# Fitting a nanobody to the strands of a SiaC family protein

How can a binder cover exposed hydrophobic side chains while also satisfying the charges and backbone groups among them? This site, on a SiaC family regulatory phosphoprotein domain-containing protein from Bacteroidota, poses that problem: its strands and chain end mix valine, leucine and phenylalanine with polar and charged residues. Every structure here, and every gain, loss or unchanged result, is a computational estimate rather than a measurement.

Target sequence: MSIEIIQPGSNNIPRITYDQDEDVLSITGRSIAERPEIIYAPLEEWIRAHLNRFTALRLVIFLEYINSGSSKALRDVLRMISGYRAPRYRIRITWLYEEDDEAMHELGEHYRDAAGVNMDVQMVL

Starting nanobody: QVQLQESGGGLVQAGGSLRLSCAASGFISSISQMGWYRQAPGKEREFVAAIIQYVIERYADSVKGRFTISRDNAKNTVYLQMNSLKPEDTAVYYCAANVLVRGRRTRYWGQGTQVTVSS

Here is the predicted structure of the unmutated complex.
């Protein structure tokens, strides 16, 4: 198992990891930092470098909560990804929400619309 | 179509361990989530654990720290390692899989395997 930890995560900071064997980048936990750029700027750089080298990425987002500043930063990351439109890019983005979390469900639908990104919005199992 | 086959259930004393397996066959390339639910007599089926995109693990609060979900990609098999079992873990355990094709999700269920934990 080869997992790169991009952001280890804490009570207010999401965990961001890349599983090299599965080619999956995951953002999980709670994203409520006061300065979200410390989290999302390195993430954006990582994604750009990865796509420039490998042209493929699966991104999974499963957040319990996200504040307004982090929400804007994440949307900007998703919009950056949407610019990779050439046929050689194989990008799959999944937004996950819990059954009773209508707020996160609606936010995922909003990002898909607002960022112009092909993203699957799915209830967790 | 996806077929799910559970195994590994049985009778065990409280404090013991069991390992459940769920082998997936059929149209398995579109499976996005796999996991376990359980149903005790007279109760509704409840979530136990899941693994999403092979990397994200979820657990019901009642089993956190005692149960571990894992996957063997080569065998298309998901495991539930159950430790420190309690009588209240007694249930039929069902494997579940979500299959996603072009944004449409279909959930498949296994037949179930009985787990009985005696005091």
């Amino acid at each position: 198992m080869s997992i790169e930890i991009i952001q280890p995560g804490s009570n207010n900071i999401p965990r961001i990891t890349y599983d090299q064997d599965e080619d999956v980048l995951s953002i999980t936990g709670r994203s409520i930092a006061e300065r979200p750029e410390i989290i999302y700027a390195p993430l954006e750089e990582w994604i750009r470098a990865h796509l420039n080298r490998f042209t493929a990425l699966r991104l999974v987002i499963f957040l319990e909560y996200i504040n307004s500043g982090s929400s804007k930063a994440l949307r900007d990351v998703l919009r950056m990804i949407s610019g990779y439109r050439a046929p050689r890019y194989r990008i799959r983005i999944t937004w996950l929400y819990e059954e009773d979390d209508e707020a996160m469900h609606e936010l995922g639908e909003h990002y898909r619309d607002a960022a112009g990104v092909n993203m699957d919005v799915q209830m967790v199992l | 179509q996806v077929q799910l086959q559970e195994s590994g259930g049985g009778l065990v004393q409280a404090g013991g361990s069991l390992r459940l397996s769920c082998a997936a066959s059929g149209f398995i390339s579109s499976i996005s989530q796999m996991g376990w639910y359980r149903q005790a007599p007279g109760k509704e089926r409840e979530f136990v654990a899941a693994i999403i995109q092979y990397v994200i693990e979820r657990y019901a609060d009642s089993v956190k720290g005692r149960f571990t979900i894992s996957r063997d990609n080569a065998k298309n098999t998901v495991y539930l390692q159950m430790n420190s079992l309690k009588p209240e873990d007694t249930a039929v355990y069902y494997c579940a899989a979500n299959v996603l094709v072009r944004g449409r999700r279909t959930r498949y269920w296994g037949q179930g395997t009985q787990v009985t934990v005696s005091s």

Numbering runs sequentially along each chain and follows no antibody scheme. Initially, the binder's CDR2 lies across the target's strands, while residues from all three CDRs and the framework surround the target's last residue, L125. Each variant is compared with the parent sequence, the best design up to that point.

## 1. A96I

Q: What does A96I, at the base of the binder's CDR3, do?

A: The predicted effect is neutral, and the parent sequence stays. Alanine only grazes target L125, whereas the larger isoleucine rests against it. Binder R107 meanwhile loses its contact with that leucine, so the two shifts may cancel.

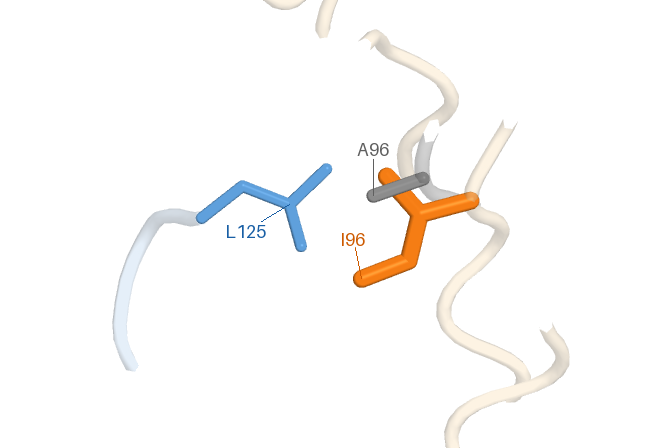
A96I beside target L125, with the old side chain gray, the new one orange and the target blue. Each close-up shows one of several predicted models, with close polar atoms joined by dashes; the description keeps to bonds found in a majority of the models.

## 2. M34L

Q: How does M34L in CDR1 compare?

A: It performs about equally in silico and is not kept. Both hydrophobic side chains merely brush target L125, which suggests a marginal role at the interface. Binder I56 gains contact with target F62, without evident benefit.

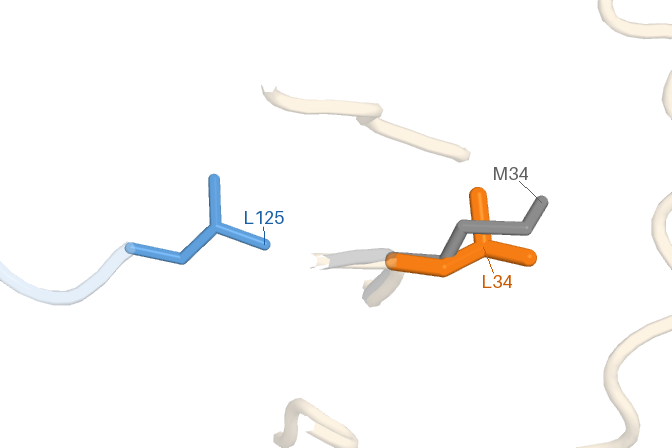
M34L with target L125.

## 3. R58W

Q: What follows when R58W puts an aromatic ring in the binder's CDR2?

A: The change is expected to reduce affinity, so arginine stays. It forms a salt bridge with target E98, hydrogen-bonds to the L125 backbone and lies against F62 and V124. Tryptophan touches target F62, E64 and E98 but makes neither polar link. Packing seems a poor substitute here, even though binder Y37 picks up a bond to the L125 backbone.

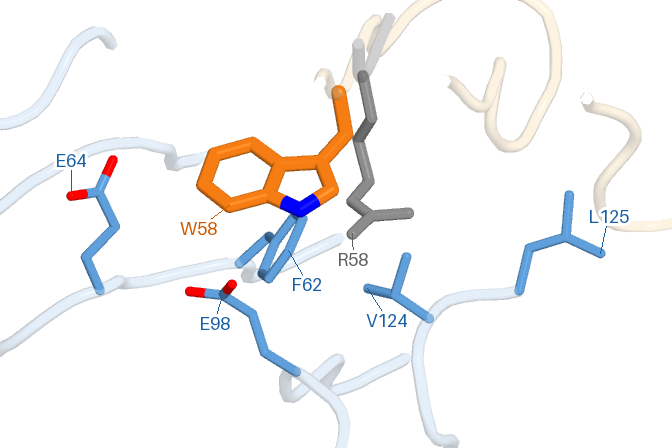
R58W with target F62, E64, E98, V124 and L125.

## 4. R105Q

Q: And R105Q, which replaces a CDR3 charge with an amide?

A: This variant is superior by the score and becomes the parent sequence. Arginine leans on target M123; glutamine packs against Q122 and hydrogen-bonds to the M123 backbone. A shorter, uncharged side chain may settle more easily along this strand.

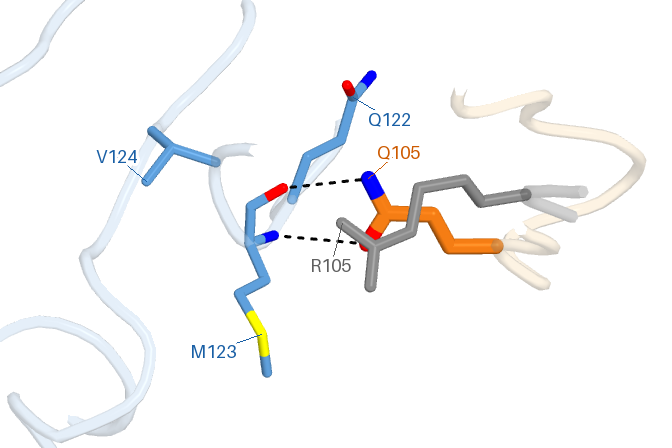
R105Q with target Q122, M123 and V124.

## 5. G35M and R58V

Q: How do G35M in CDR1 and R58V in CDR2 fare together?

A: The pair underperforms in silico and is dropped. Glycine scarcely reaches target L125, and methionine finds no stable partner. Valine keeps arginine's contact with target F62 but loses V124 and the bond to the L125 backbone. Binder S32 and Q33 also lose contacts near the target's chain end. Either change could be responsible.

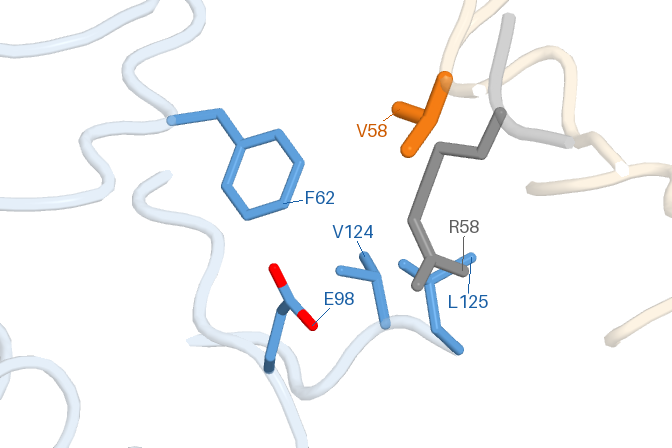
R58V with target F62, E98, V124 and L125.

## 6. Q105L

Q: What if Q105L makes that CDR3 position hydrophobic?

A: Predicted affinity is about unchanged, and glutamine remains. Leucine still meets target Q122, but its side chain cannot hydrogen-bond to the M123 backbone. That bond therefore seems dispensable, and glutamine's advantage over arginine may come from touching Q122 or shedding the charge.

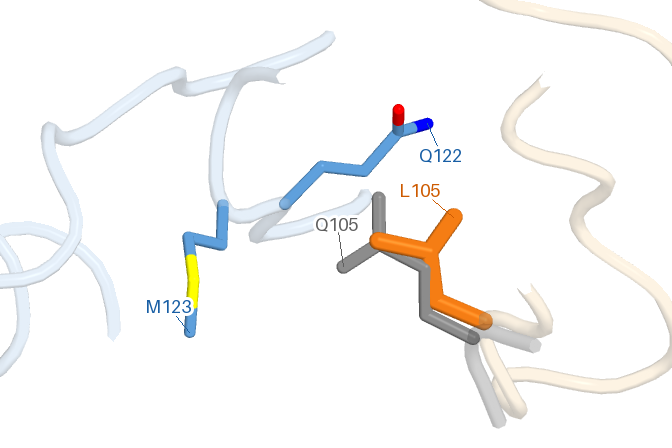
Q105L with target Q122 and M123.

## 7. I56N and R107K

Q: What comes of combining I56N in CDR2 with R107K in CDR3?

A: The predicted effect is strongly negative, and neither is kept. Isoleucine covers target T28 and F62, while polar asparagine holds no lasting contact. Nearby, binder Q53 lets go of target R58 and V60. Lysine preserves arginine's packing against target L125, so suspicion falls on I56N, although the pair cannot establish that.

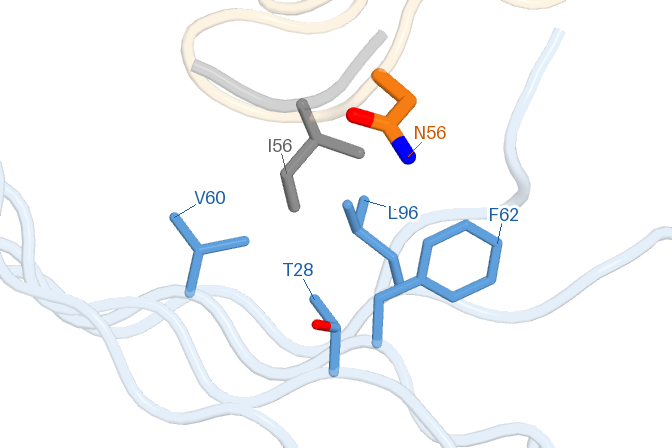
I56N with target T28, V60, F62 and L96.

## 8. A50F and Y54D

Q: Where do two CDR2 changes, A50F and Y54D, leave the design?

A: It is far inferior by the score, and the parent sequence stands. Phenylalanine loses alanine's contact with target L125, as does neighboring binder F47. Tyrosine lies against target E22; aspartate puts a like charge near it, while forming a salt bridge with target R58. Excess bulk, repulsion or both may outweigh that bridge.

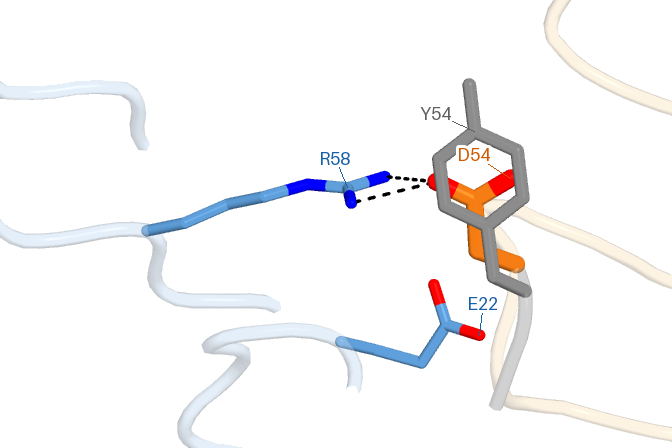
Y54D with target E22 and R58.

## 9. A50P

Q: What about A50P alone, at the start of CDR2?

A: It is expected to reduce affinity sharply, so alanine stays. Proline still touches target L125, but binder Q53 loses target R58 and V60, and binder V55 loses target D19. Proline restricts the backbone and lacks an amide hydrogen, so it plausibly displaces the loop that follows.

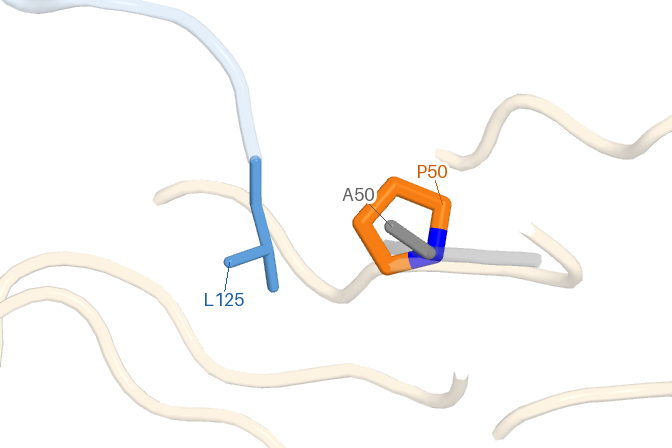
A50P with target L125.

## 10. R107H

Q: How does the design respond to R107H in CDR3?

A: The variant is about level by the score and is not adopted. Arginine packs against target L125, whereas histidine only skims M123 and L125. Binder N73 gains a hydrogen bond to target E22. Either this compensates, or the arginine contact contributes little.

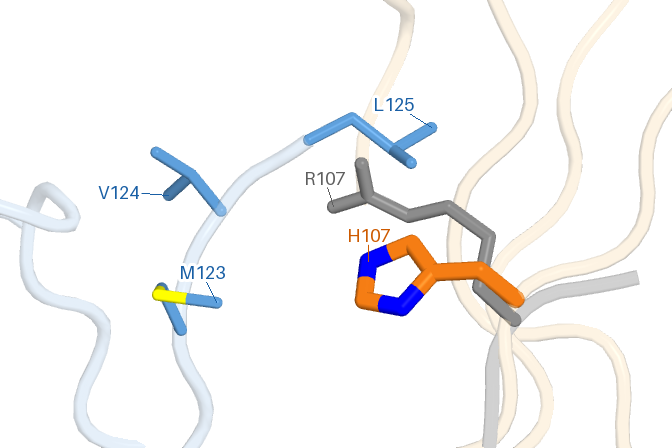
R107H with target M123, V124 and L125.

## 11. I56K

Q: What happens when I56K brings a positive charge into CDR2?

A: The variant underperforms badly in silico, and isoleucine is retained. Lysine gives up the packing on target T28 and F62 and finds no steady replacement, while binder Q53 again loses target R58 and V60. Together with the asparagine variant, this suggests that the patch needs a hydrophobic partner.

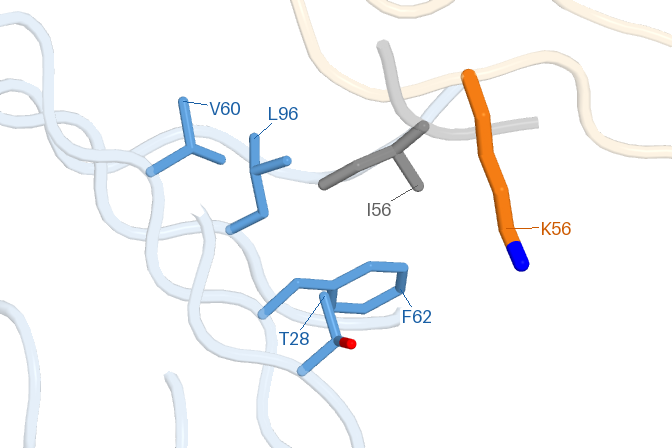
I56K with target T28, V60, F62 and L96.

## 12. I28T and I52L

Q: What do I28T in CDR1 and I52L in CDR2 do together?

A: Their predicted effect is strongly positive, and both enter the parent sequence. Binder position 28 has no persistent target contact with either side chain. At 52, leucine keeps target L96 and V124 and adds F62, perhaps because it branches farther from the backbone. Binder Q53 trades its bond to target R58 for one to Q122 and gains T94 and L96. The contacts point toward I52L, but this variant does not separate the changes.

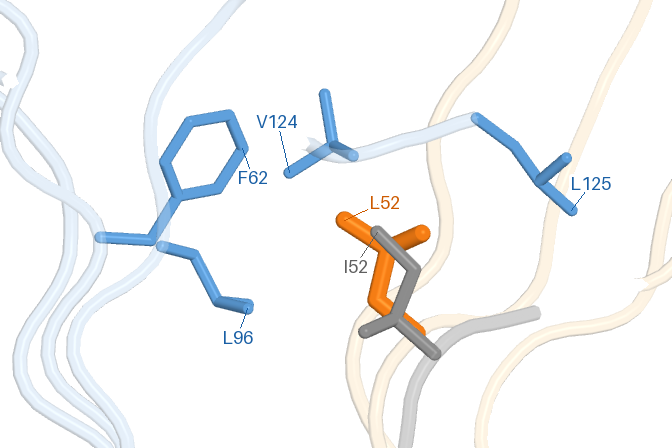
I52L with target F62, L96, V124 and L125.

## 13. V55D

Q: How does an acidic side chain fare in CDR2, with V55D?

A: By the score it is far inferior, and valine stays. Valine nestles against target D19, E22 and V24; aspartate holds none of them. Repulsion from the two acidic residues is a likely cause. The disturbance spreads, with binder L52 losing target L96 and binder Q53 losing target V60 and T94.

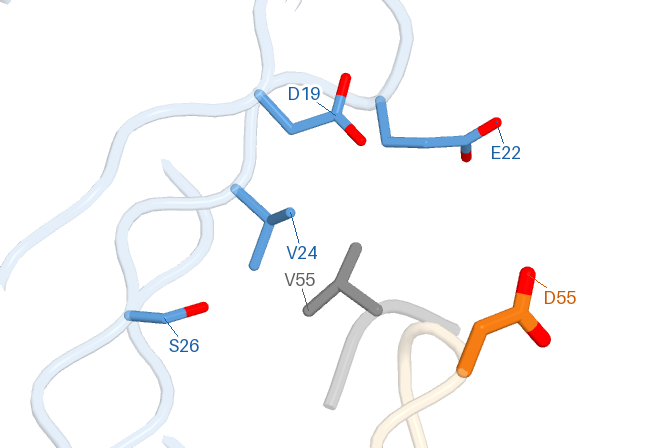
V55D with target D19, E22, V24 and S26.

## 14. Q33M

Q: What does Q33M, a swap of similar size in CDR1, bring?

A: A large reduction in affinity is expected, so the change is discarded. Glutamine touches target V124 and L125 and hydrogen-bonds to the L125 backbone. Methionine keeps only the L125 packing, and binder Y37 and A50 stop packing on that residue. The amide may help position the target's chain end.

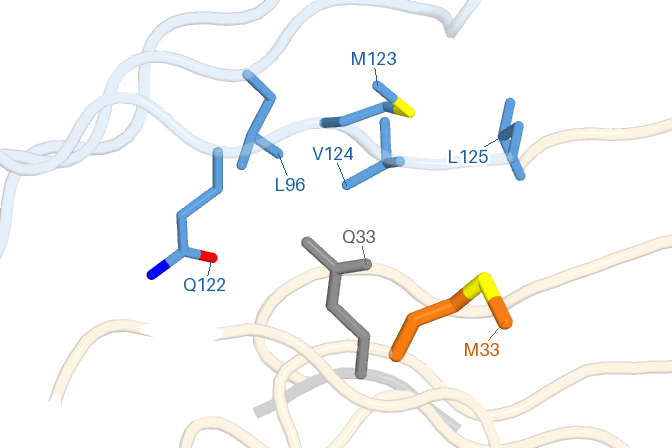
Q33M with target L96 and Q122 through L125.

## 15. S32N

Q: And next door in CDR1, S32N?

A: The predicted effect is negligible, and serine remains. Serine sits at the edge of contact with target Q122, while the longer asparagine hydrogen-bonds to it. Such a bond may only repay the cost of taking both groups away from water.

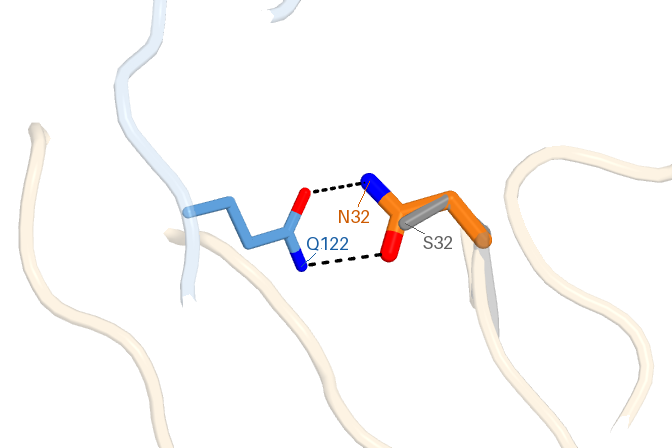
S32N with target Q122.

## 16. G35L and Q105K

Q: What results from G35L in CDR1 with Q105K in CDR3?

A: In silico the pair underperforms by a wide margin and is set aside. Leucine reaches target L125 more fully than glycine, but binder Q33, Y37 and A50 lose their packing there, suggesting crowding. Lysine forfeits glutamine's packing and hydrogen bonds at target Q122 and M123, and only brushes M123 and V124. Both changes may contribute.

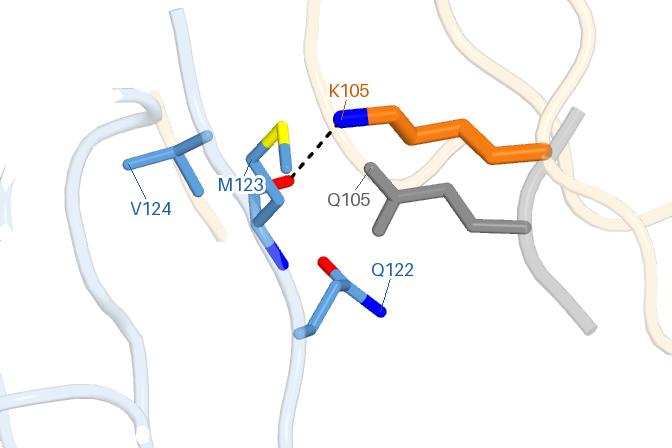
Q105K with target Q122, M123 and V124.

## 17. L52I

Q: What if L52I returns isoleucine to CDR2 while binder T28 stays?

A: The predicted effect is negative, so leucine is kept. Isoleucine holds target L96 and V124 but misses F62, and binder Q53 loses target L96 and its bond to Q122. This isolates a benefit of leucine, probably one of shape, since the two are isomers. Whether I28T also helps remains open.

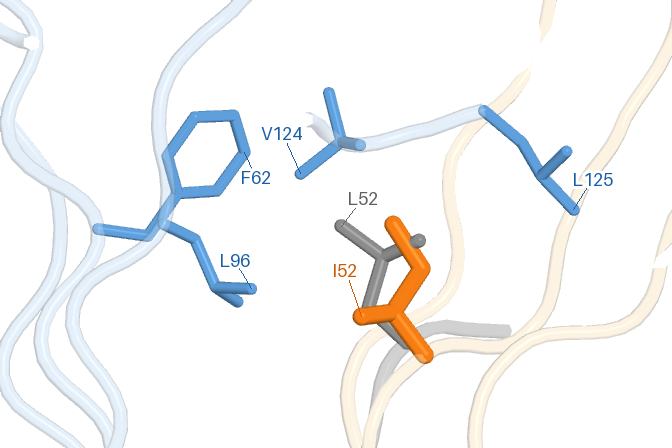
L52I with target F62, L96, V124 and L125.

## 18. G35R and A96H

Q: How do G35R in CDR1 and A96H in CDR3 compare with the parent sequence?

A: The variant is far inferior by the score and is not carried forward. The original small residues both sit at the fringe of target L125. With the larger, polar replacements, no reliable binding arrangement is predicted, so contacts cannot explain the result.

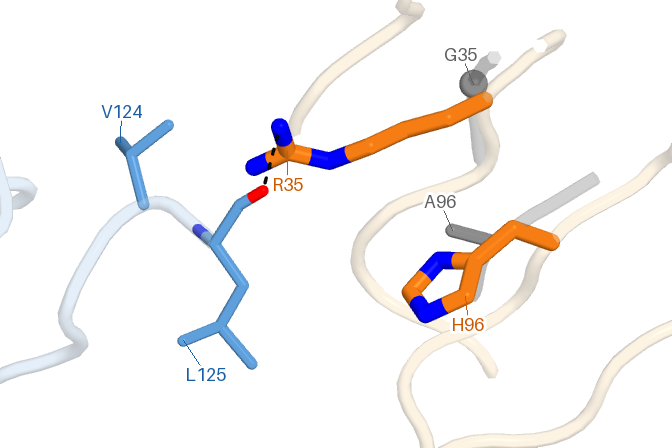
G35R and A96H with target V124 and L125.

## The resulting design and its interface

The best design overall carries I28T, I52L and R105Q, and it far outperforms the starting nanobody in silico, with a confidently predicted interface.

Final sequence: QVQLQESGGGLVQAGGSLRLSCAASGFTSSISQMGWYRQAPGKEREFVAAILQYVIERYADSVKGRFTISRDNAKNTVYLQMNSLKPEDTAVYYCAANVLVRGRQTRYWGQGTQVTVSS

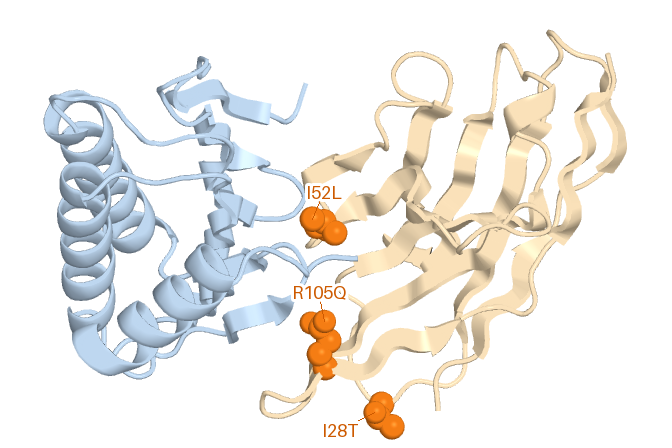
The whole final complex, with the target pale blue, the binder pale orange and the side chains that differ from the start as orange spheres.

What does this target want from a binder? Across its strands, the predictions favor well-shaped hydrophobic side chains in CDR2. Binder L52 covers target F62, L96 and V124; binder I56 covers target S26, T28, V60 and F62; and binder V55 fits against target D19, E22 and V24.

At the target's chain end, they favor polar anchors combined with packing. Binder Q33 and R58 hydrogen-bond to the backbone of target L125, and the arginine also pairs with target E98. Binder Y37, F47 and A50 cradle that terminal leucine. At binder position 105, an uncharged residue that reaches target Q122 is preferred, with glutamine and leucine doing about equally well. Binder positions 32, 34, 96 and 107 tolerate the single changes tried, without predicted gain.

The predictions argue against aspartate at binder position 55, lysine at 56, proline at 50, and removal of the polar anchors at 33 or 58. Bulk at 35 or 50, aspartate at 54 and asparagine at 56 also look unfavorable, although that evidence comes only from paired changes.